# Designing an antibody Fv against a SocA-like antitoxin

The target was an antitoxin SocA-like Panacea domain-containing protein.

Target sequence: MKQKERLKWFCNEILRRKLSLDDFDDKLIIQKAVYIAQKLGMDFNYNFGWHVRGVYSSALTVDIYEINDQDLEYSPSPKEREIAEKLLTIRNVFGHISRTFELISTVMYAREDRGMKDSEITEFVKIVKPWFSEKEIERAIQESYKLN

Starting Fv, numbered sequentially along each chain: VH: EVQLQESGPSLVKPSQTLSLTCSVTGDSITRDAWSWIRKFPGNKLEYMGYIYYDGVTIYHPSLKSRISITRDTSKNQHYLQLSSVTTEDTATYYCANLNRGYWGEGTLVTVSA VL: DIVLTQSPATLSVTPGDSVSLSCRASQSDVLLIHWYQQKSHESPRLLIKYRSKRHSGIPSRFSGSGSGTDFTLSINSVETEDFGMYFCQQDNDFIYTFGGGTKLEIK

Structure prediction before any mutation:
Amino acid sequence: MKQKERLKWFCNEILRRKLSLDDFDDKLIIQKAVYIAQKLGMDFNYNFGWHVRGVYSSALTVDIYEINDQDLEYSPSPKEREIAEKLLTIRNVFGHISRTFELISTVMYAREDRGMKDSEITEFVKIVKPWFSEKEIERAIQESYKLN
Amino acid sequence: EVQLQESGPSLVKPSQTLSLTCSVTGDSITRDAWSWIRKFPGNKLEYMGYIYYDGVTIYHPSLKSRISITRDTSKNQHYLQLSSVTTEDTATYYCANLNRGYWGEGTLVTVSA
Amino acid sequence: DIVLTQSPATLSVTPGDSVSLSCRASQSDVLLIHWYQQKSHESPRLLIKYRSKRHSGIPSRFSGSGSGTDFTLSINSVETEDFGMYFCQQDNDFIYTFGGGTKLEIK
């Protein structure tokens, strides 16, 4: 598997622009998007931990740095295209790409890494990310089920 | 050229609130994350927290009960408030954009009766 | 909490020497380490980002390396303007921790 080529293709696909290492927003978006993609079956083999802004992998940031200036080409499989299209479909549900992927990845973390039921997810997210409304959280739970 | 400049009182009495302003020129605070850091006597650096373009703030846990970072996007300024100060809060305070490597010149704040 | 231990605390050298400054993390996580220089009465200056990427305008005599818990800043042929404090800083999802610093001074 050509993991670095796939990562670069995926980053550009999700951002609809060239990734900028100097852009905090781009780095936040890519951390969440790669987490979501891994849960959907596009395995980049990153280990994500729970950090102050949610799921994060420092190894992913190192790899993004290594590939950003490289001329890499990739031909995605039908499954990889399907996963990317699912993320593209939802990317602006909450008005911003970063807000959307932050909330969706938090919901998926609570369900899949912590084993929470939907009611527990809502309480968890309200506590750890109080800038999201209860209505946004409930919608994100529904949107996360649609990704499967 | 991006420039960051701290301003505010250089002397604050114990139990009062320390208030500082960071004025940013050459870039917009409506993008990225903007941070406060302080340097204690003895050269120890402490990260205090940031404000993100969407208004979300993240604070160092030891300061969480006393710190507030806010902004005024129309003035391109962000602000630090640290309540209930003691002499242990005496430090040089910097505003920064750590991701891009921009730092202000720093301002010494002395907490003294 | 992650602790960054820098060694040595003070390093005395003659201009022209090549030196290595150590930063060791208390945890074995994959860490992103940044390096700063701070001269007396100046603000910190970013030298190295993400373990090994030289920041714009930083001379090529500065380089960074390391993995796991052990990270190194190397200065190849120290110049007189290089004397001052050097700090490592870890970035763990935008939570930042600074090391205690290494003072580079003239012998």
């Amino acid at each position: 598997m050509k993991q670095k080529e796939r990562l670069k293709w995926f980053c550009n696909e999700i951002l609809r622009r060239k990734l900028s290492l100097d852009d905090f927003d781009d780095k936040l978006i890519i951390q969440k998007a790669v987490y979501i993609a891994q849960k959907l079956g596009m395995d980049f083999n990153y280990n994500f931990g729970w950090h102050v802004r949610g799921v994060y992998s420092s190894a992913l940031t190192v790899d993004i740095y290594e590939i950003n200036d490289q001329d890499l080409e990739y031909s995605p499989s039908p499954k990889e295209r399907e996963i990317a299209e699912k993320l593209l479909t939802i990317r602006n549900v909450f008005g911003h790409i970063s807000r959307t992927f932050e909330l969706i990845s938090t919901v998926m973390y609570a369900r899949e890494d912590r084993g929470m039921k939907d009611s527990e997810i809502t309480e968890f997210v309200k506590i750890v990310k109080p800038w999201f409304s209860e209505k946004e959280i409930e919608r994100a739970i529904q949107e996360s089920y649609k990704l499967n | 050229e991006v420039q960051l400049q701290e301003s505010g009182p250089s002397l604050v009495k114990p139990s009062q609130t320390l208030s500082l302003t960071c004025s940013v020129t050459g870039d917009s605070i409506t993008r990225d994350a903007w941070s406060w850091i302080r340097k204690f006597p003895g050269n120890k650096l402490e990260y205090m927290g940031y404000i993100y373009y969407d208004g979300v703030t993240i604070y160092h846990p030891s300061l969480k009960s006393r710190i507030s970072i806010t902004r005024d996007t129309s003035k391109n300024q962000h602000y630090l408030q640290l309540s209930s100060v003691t002499t242990e809060d005496t430090a040089t305070y910097y505003c920064a954009n750590l991701n891009r490597g921009y730092w202000g010149e720093g301002t010494l704040v002395t907490v003294s009766a | 909490d992650i602790v960054l231990t820098q060694s040595p605390a003070t390093l005395s050298v003659t201009p022209g020497d090549s030196v290595s400054l150590s930063c060791r993390a208390s945890q074995s996580d994959v860490l992103l380490i940044h390096w700063y220089q701070q001269k007396s009465h100046e603000s910190p200056r970013l030298l190295i980002k993400y373990r090994s990427k030289r920041h714009s305008g930083i001379p090529s005599r500065f380089s960074g390396s390391g993995s796991g818990t052990d990270f190194t800043l190397s200065i190849n042929s120290v110049e007189t303007e290089d004397f001052g404090m050097y700090f490592c800083q870890q970035d763990n999802d935008f939570i930042y921790t600074f090391g205690g610093g290494t003072k580079l001074e003239i012998k």

Every structure described here, and every gain, loss or lack of change, was a computational estimate rather than a measurement.

## The heavy-chain CDR-H2 loop

The first mutant changed heavy-chain valine 56 to lysine. The valine lay against the target's Arg53 and Trp131. This mutation was predicted to be strongly deleterious, and the complex could no longer be placed with confidence. Putting a positive charge beside Arg53 was a plausible cause.

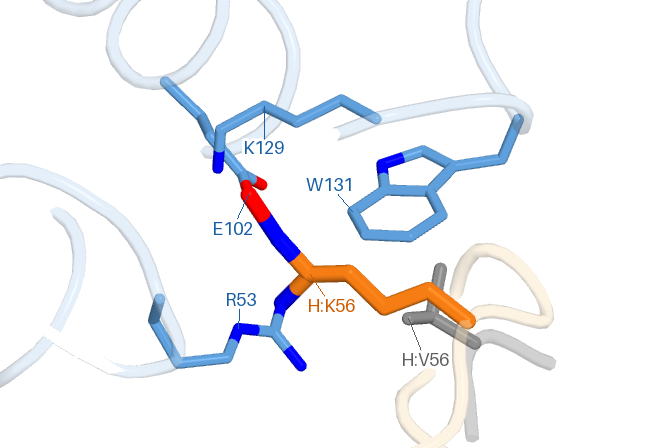
Heavy-chain valine 56 to lysine near target Arg53 and Trp131, with the old side chain gray, the new one orange and target residues blue. These views use one predicted model apiece and draw its polar contacts as dashes; only those that persist from model to model count as bonds in the text.

Next came heavy-chain tyrosine 53 to threonine. The tyrosine touched the target's Asp25 and His96 and hydrogen-bonded to Ser98. The predicted effect was neutral, so the starting design remained the current lead. Threonine hydrogen-bonded to Asp25, while heavy-chain Tyr52 and Asp54 picked up target Ser98 and His96, respectively, perhaps compensating for the missing ring.

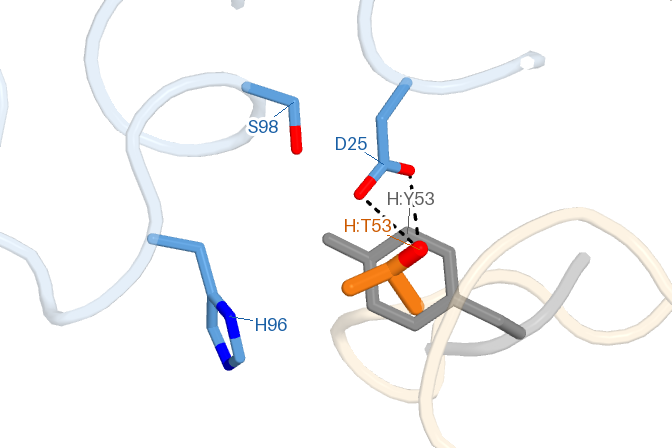
Heavy-chain tyrosine 53 to threonine, with target Asp25, His96 and Ser98.

Heavy-chain tyrosine 50, which rested on the target's Phe24 and hydrogen-bonded to its Arg53, was changed to lysine. The prediction was strongly deleterious. No reliable binding arrangement emerged, possibly because lysine removed an aromatic partner for Phe24 while bringing a like charge toward Arg53.

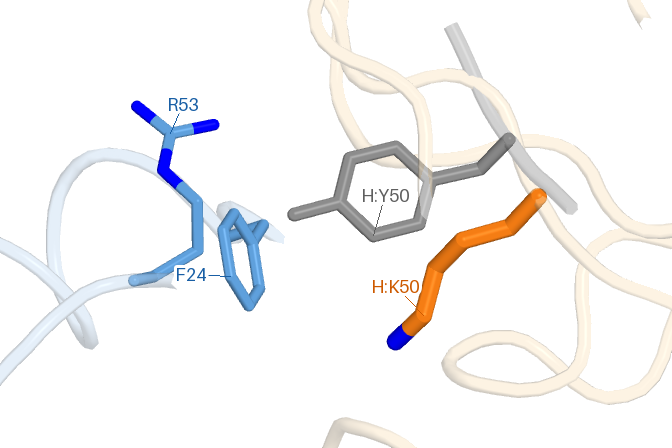
Heavy-chain tyrosine 50 to lysine, with target Phe24 and Arg53.

Another mutant took heavy-chain tyrosine 52 to isoleucine. This tyrosine contacted the target's Phe24, Leu28 and Arg53 and hydrogen-bonded to Asp25. The swap was predicted to be deleterious. Isoleucine kept only Phe24, and heavy-chain Tyr50 and Tyr53 lost their hydrogen bonds to target Arg53 and Ser98. A purely hydrophobic side chain seemed insufficient in such polar surroundings.

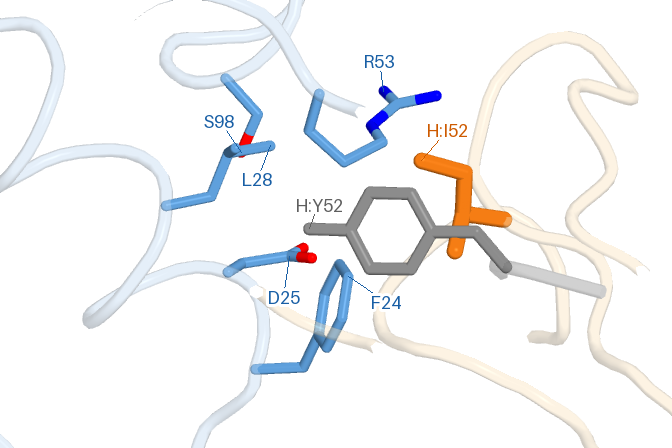
Heavy-chain tyrosine 52 to isoleucine, with target Phe24, Asp25, Leu28 and Arg53.

Heavy-chain tyrosine 53, the neighbor of target Asp25, His96 and Ser98, was then mutated to asparagine. This was predicted to be neutral and was not kept. Asparagine only grazed Asp25 and Ser98, heavy-chain Tyr52 traded target Arg53 for Ser98, and the salt bridge from light-chain Lys53 to target Asp69 disappeared. With threonine also tolerated, the ring at this position looked dispensable.

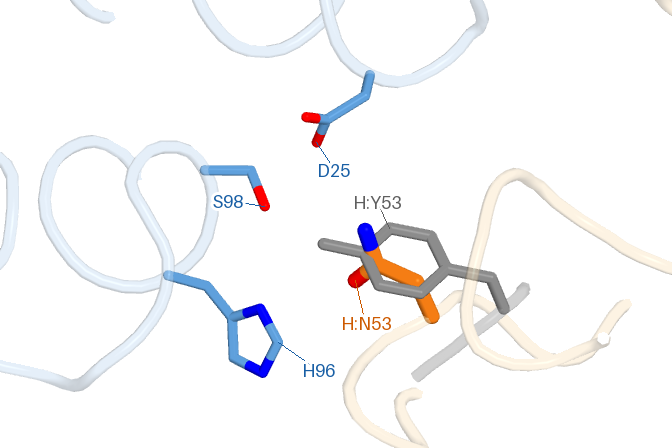
Heavy-chain tyrosine 53 to asparagine, with target Asp25, His96 and Ser98.

## The light chain and the helix around target Val62

In CDR-L1, light-chain valine 30 was changed to aspartate. The valine had only brushed the target's Ser58. The mutant was predicted to be neutral, leaving the current lead in place. Aspartate settled against Ser58 and Val62, but neither offered a complementary charge, which may explain why closer contact brought no gain.

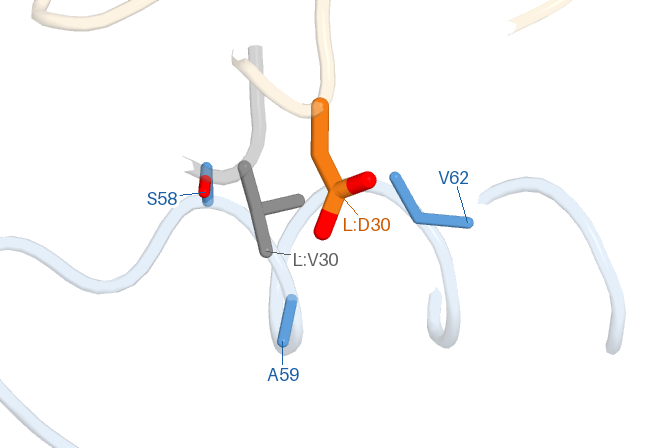
Light-chain valine 30 to aspartate, with target Ser58 and Val62.

Light-chain asparagine 92 to glutamine altered a CDR-L3 residue that lightly touched the target's His51 and Tyr56. Its predicted effect was neutral, and it was set aside. Glutamine skimmed Tyr56 and Ser58, and heavy-chain Asn99 gained contact with target Phe24. The longer amide apparently remained too peripheral to matter.

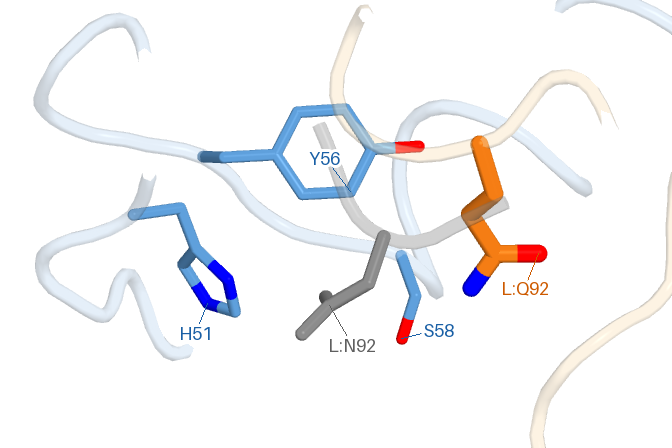
Light-chain asparagine 92 to glutamine, with target His51, Tyr56 and Ser58.

Back in CDR-L1, light-chain leucine 32, which sat against the target's Thr61, became valine. This mutation was predicted to be beneficial, and the mutant became the current lead. Despite being smaller, valine contacted Thr61, Val62 and Tyr65. Light-chain His34 also reached target Tyr65 and heavy-chain Asn99 met target Phe24, although heavy-chain Asp32 came close to the like-charged target Asp23. The shorter side chain probably let the loop sit more snugly on the helix.

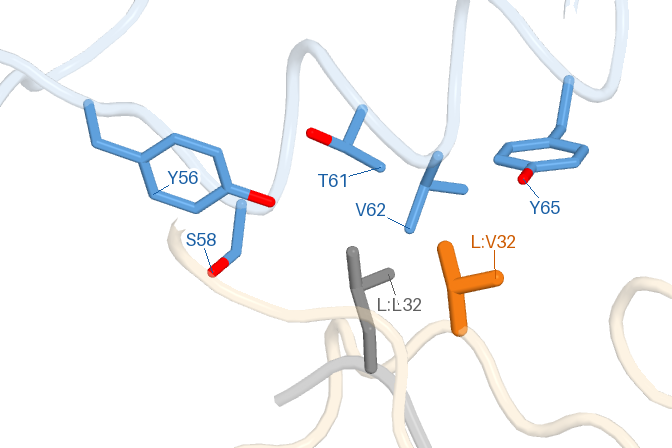
Light-chain leucine 32 to valine, with target Thr61, Val62 and Tyr65.

## CDR-L2 and the target's acidic patches

One mutant combined heavy-chain aspartate 32 to tyrosine, light-chain tyrosine 50 to phenylalanine and light-chain lysine 53 to tyrosine. In the current lead, Asp32 lay near target Asp23 and hydrogen-bonded to the Phe24 backbone. Tyr50 covered target Val62, Tyr65 and Glu66, hydrogen-bonding to the last, while Lys53 bonded to the Tyr65 backbone and formed a salt bridge with Asp69.

Together, the mutations were predicted to be deleterious. Heavy-chain Tyr32 leaned on Asp23, light-chain Phe50 kept the packing without the hydrogen bond, and light-chain Tyr53 made only glancing contact with Tyr65 and Glu66. The lost polar interactions may have outweighed the relief of charge repulsion, though no single mutation could be blamed.

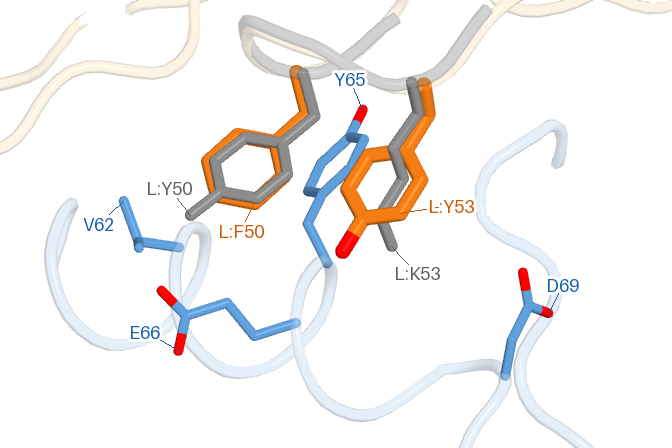
Light-chain tyrosine 50 to phenylalanine and lysine 53 to tyrosine, with target Val62, Tyr65, Glu66 and Asp69.

Light-chain tyrosine 50, with its hold on target Val62, Tyr65 and Glu66, was next changed to arginine alone. A deleterious effect was predicted. Arginine formed no salt bridge with Glu66, lying instead against Leu21 and Tyr65. Light-chain His34 and Lys53 lost their interactions with Tyr65, and heavy-chain Asp32 replaced Asn99 against target Phe24. The tyrosine's shape and hydroxyl seemed to suit this helix better than a flexible positive charge.

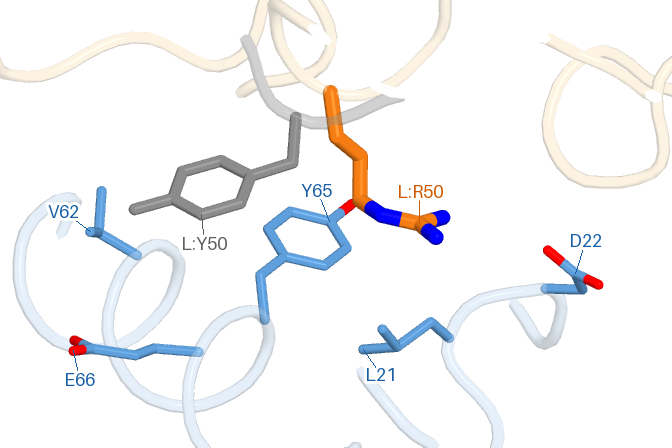
Light-chain tyrosine 50 to arginine, with target Leu21, Val62, Tyr65 and Glu66.

## Around target Phe24 and Arg53

In CDR-H3, heavy-chain asparagine 99 was mutated to serine. The asparagine touched the target's Asp22 and Phe24 and hydrogen-bonded to Lys27. The change was predicted to be neutral and was not carried forward. Serine retained only Phe24, suggesting that the hydrogen bond contributed little overall.

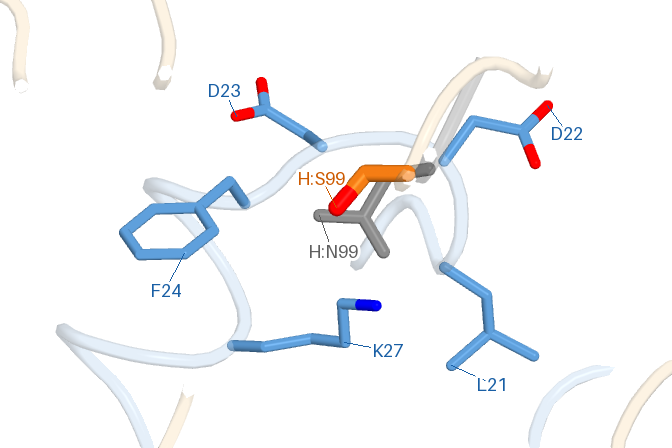
Heavy-chain asparagine 99 to serine, with target Asp22, Phe24 and Lys27.

Heavy-chain tyrosine 52 was then changed to histidine. In the current lead, the tyrosine contacted target Phe24, Asp25, Leu28 and Arg53, with hydrogen bonds to Asp25 and Ser98. Histidine was predicted to be strongly beneficial, making this mutant the current lead. It stayed against Phe24 and hydrogen-bonded to both Asp25 and Arg53, while heavy-chain Tyr53 gained packing on Asp25. An uncharged histidine can donate through one ring nitrogen and accept through the other. That likely let it bridge these oppositely charged residues, which isoleucine could not do and tyrosine had not done.

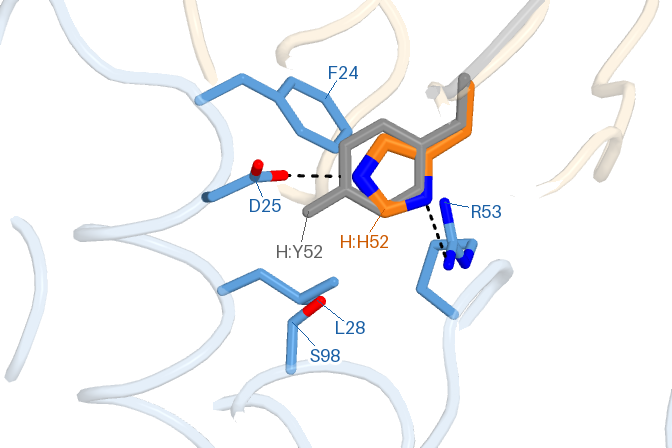
Heavy-chain tyrosine 52 to histidine, with target Phe24, Asp25 and Arg53.

The next mutant joined heavy-chain glycine 55 to isoleucine, heavy-chain threonine 57 to phenylalanine and light-chain asparagine 92 to tyrosine. Neither heavy-chain residue had a consistent target contact, and the asparagine just grazed target Tyr56 and Ser58.

The combination was predicted to be beneficial and took over as the current lead. Ile55 lay against target Arg53 and Trp131, Phe57 against Val52, and Tyr92 against His51, Tyr56 and Ser58. Heavy-chain Tyr53 exchanged hydrogen bonds to target His96 and Ser98 for one to Asp25, and heavy-chain Arg31 approached target Asp25 and Arg17. Larger side chains probably buried more surface at the rim, but their individual contributions were not separated.

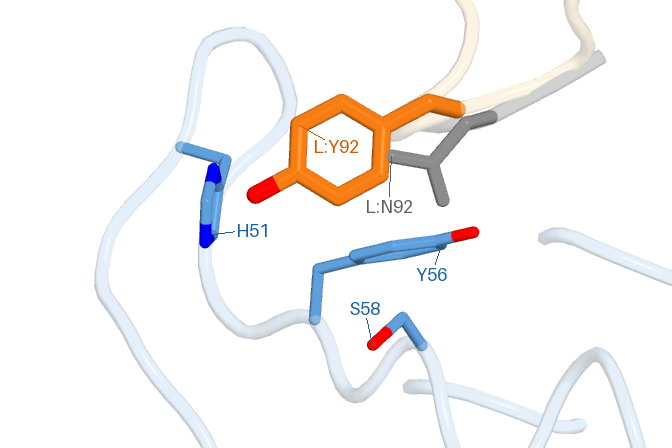
Light-chain asparagine 92 to tyrosine, with target His51, Tyr56 and Ser58.

In CDR-H1, heavy-chain arginine 31 was changed to histidine. The arginine formed salt bridges with target Asp23 and Asp25 but also sat near Arg17. The mutation was predicted to be neutral, so arginine stayed. Histidine made only faint contact with Asp25, and losing the repulsion may have offset losing the salt bridges.

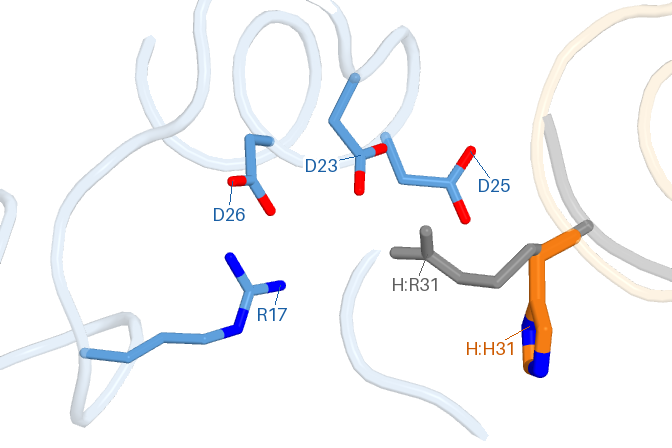
Heavy-chain arginine 31 to histidine, with target Arg17, Asp23 and Asp25.

## The whole interface

The best design carried heavy-chain His52, Ile55 and Phe57 with light-chain Val32 and Tyr92. It was predicted to be a large improvement on the start, with a confidently modelled interface.

Final sequence: VH: EVQLQESGPSLVKPSQTLSLTCSVTGDSITRDAWSWIRKFPGNKLEYMGYIHYDIVFIYHPSLKSRISITRDTSKNQHYLQLSSVTTEDTATYYCANLNRGYWGEGTLVTVSA VL: DIVLTQSPATLSVTPGDSVSLSCRASQSDVLVIHWYQQKSHESPRLLIKYRSKRHSGIPSRFSGSGSGTDFTLSINSVETEDFGMYFCQQDYDFIYTFGGGTKLEIK

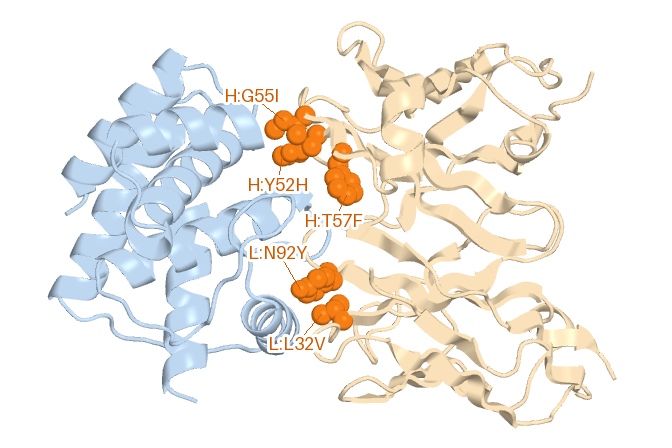
The final complex, with the target pale blue, the binder pale orange and side chains that differ from the start as orange spheres.

The predictions favored aromatic residues around target Phe24, supplied by heavy-chain Tyr50 and His52 and light-chain Phe94 and Tyr96. The clearest gain came at heavy-chain position 52, from a compact polar ring able to hydrogen-bond to both target Asp25 and Arg53.

Along the helix bearing target Tyr65, they favored a small hydrophobic residue at light-chain position 32 and tyrosine at 50. Light-chain Lys49 and Lys53 paired with target Asp22 and Asp69, although neither was tested alone. At the rim, bulky hydrophobic or aromatic residues at heavy-chain 55 and 57 and light-chain 92 were favored as a group. Heavy-chain 31, 53 and 99 and light-chain 30 tolerated the substitutions tried.

The predictions argued against isoleucine at heavy-chain 52, arginine at light-chain 50, and the combined aromatic swaps that removed polar contacts. Most strongly, they disfavored lysine at heavy-chain 50 or 56, beside the target's Arg53.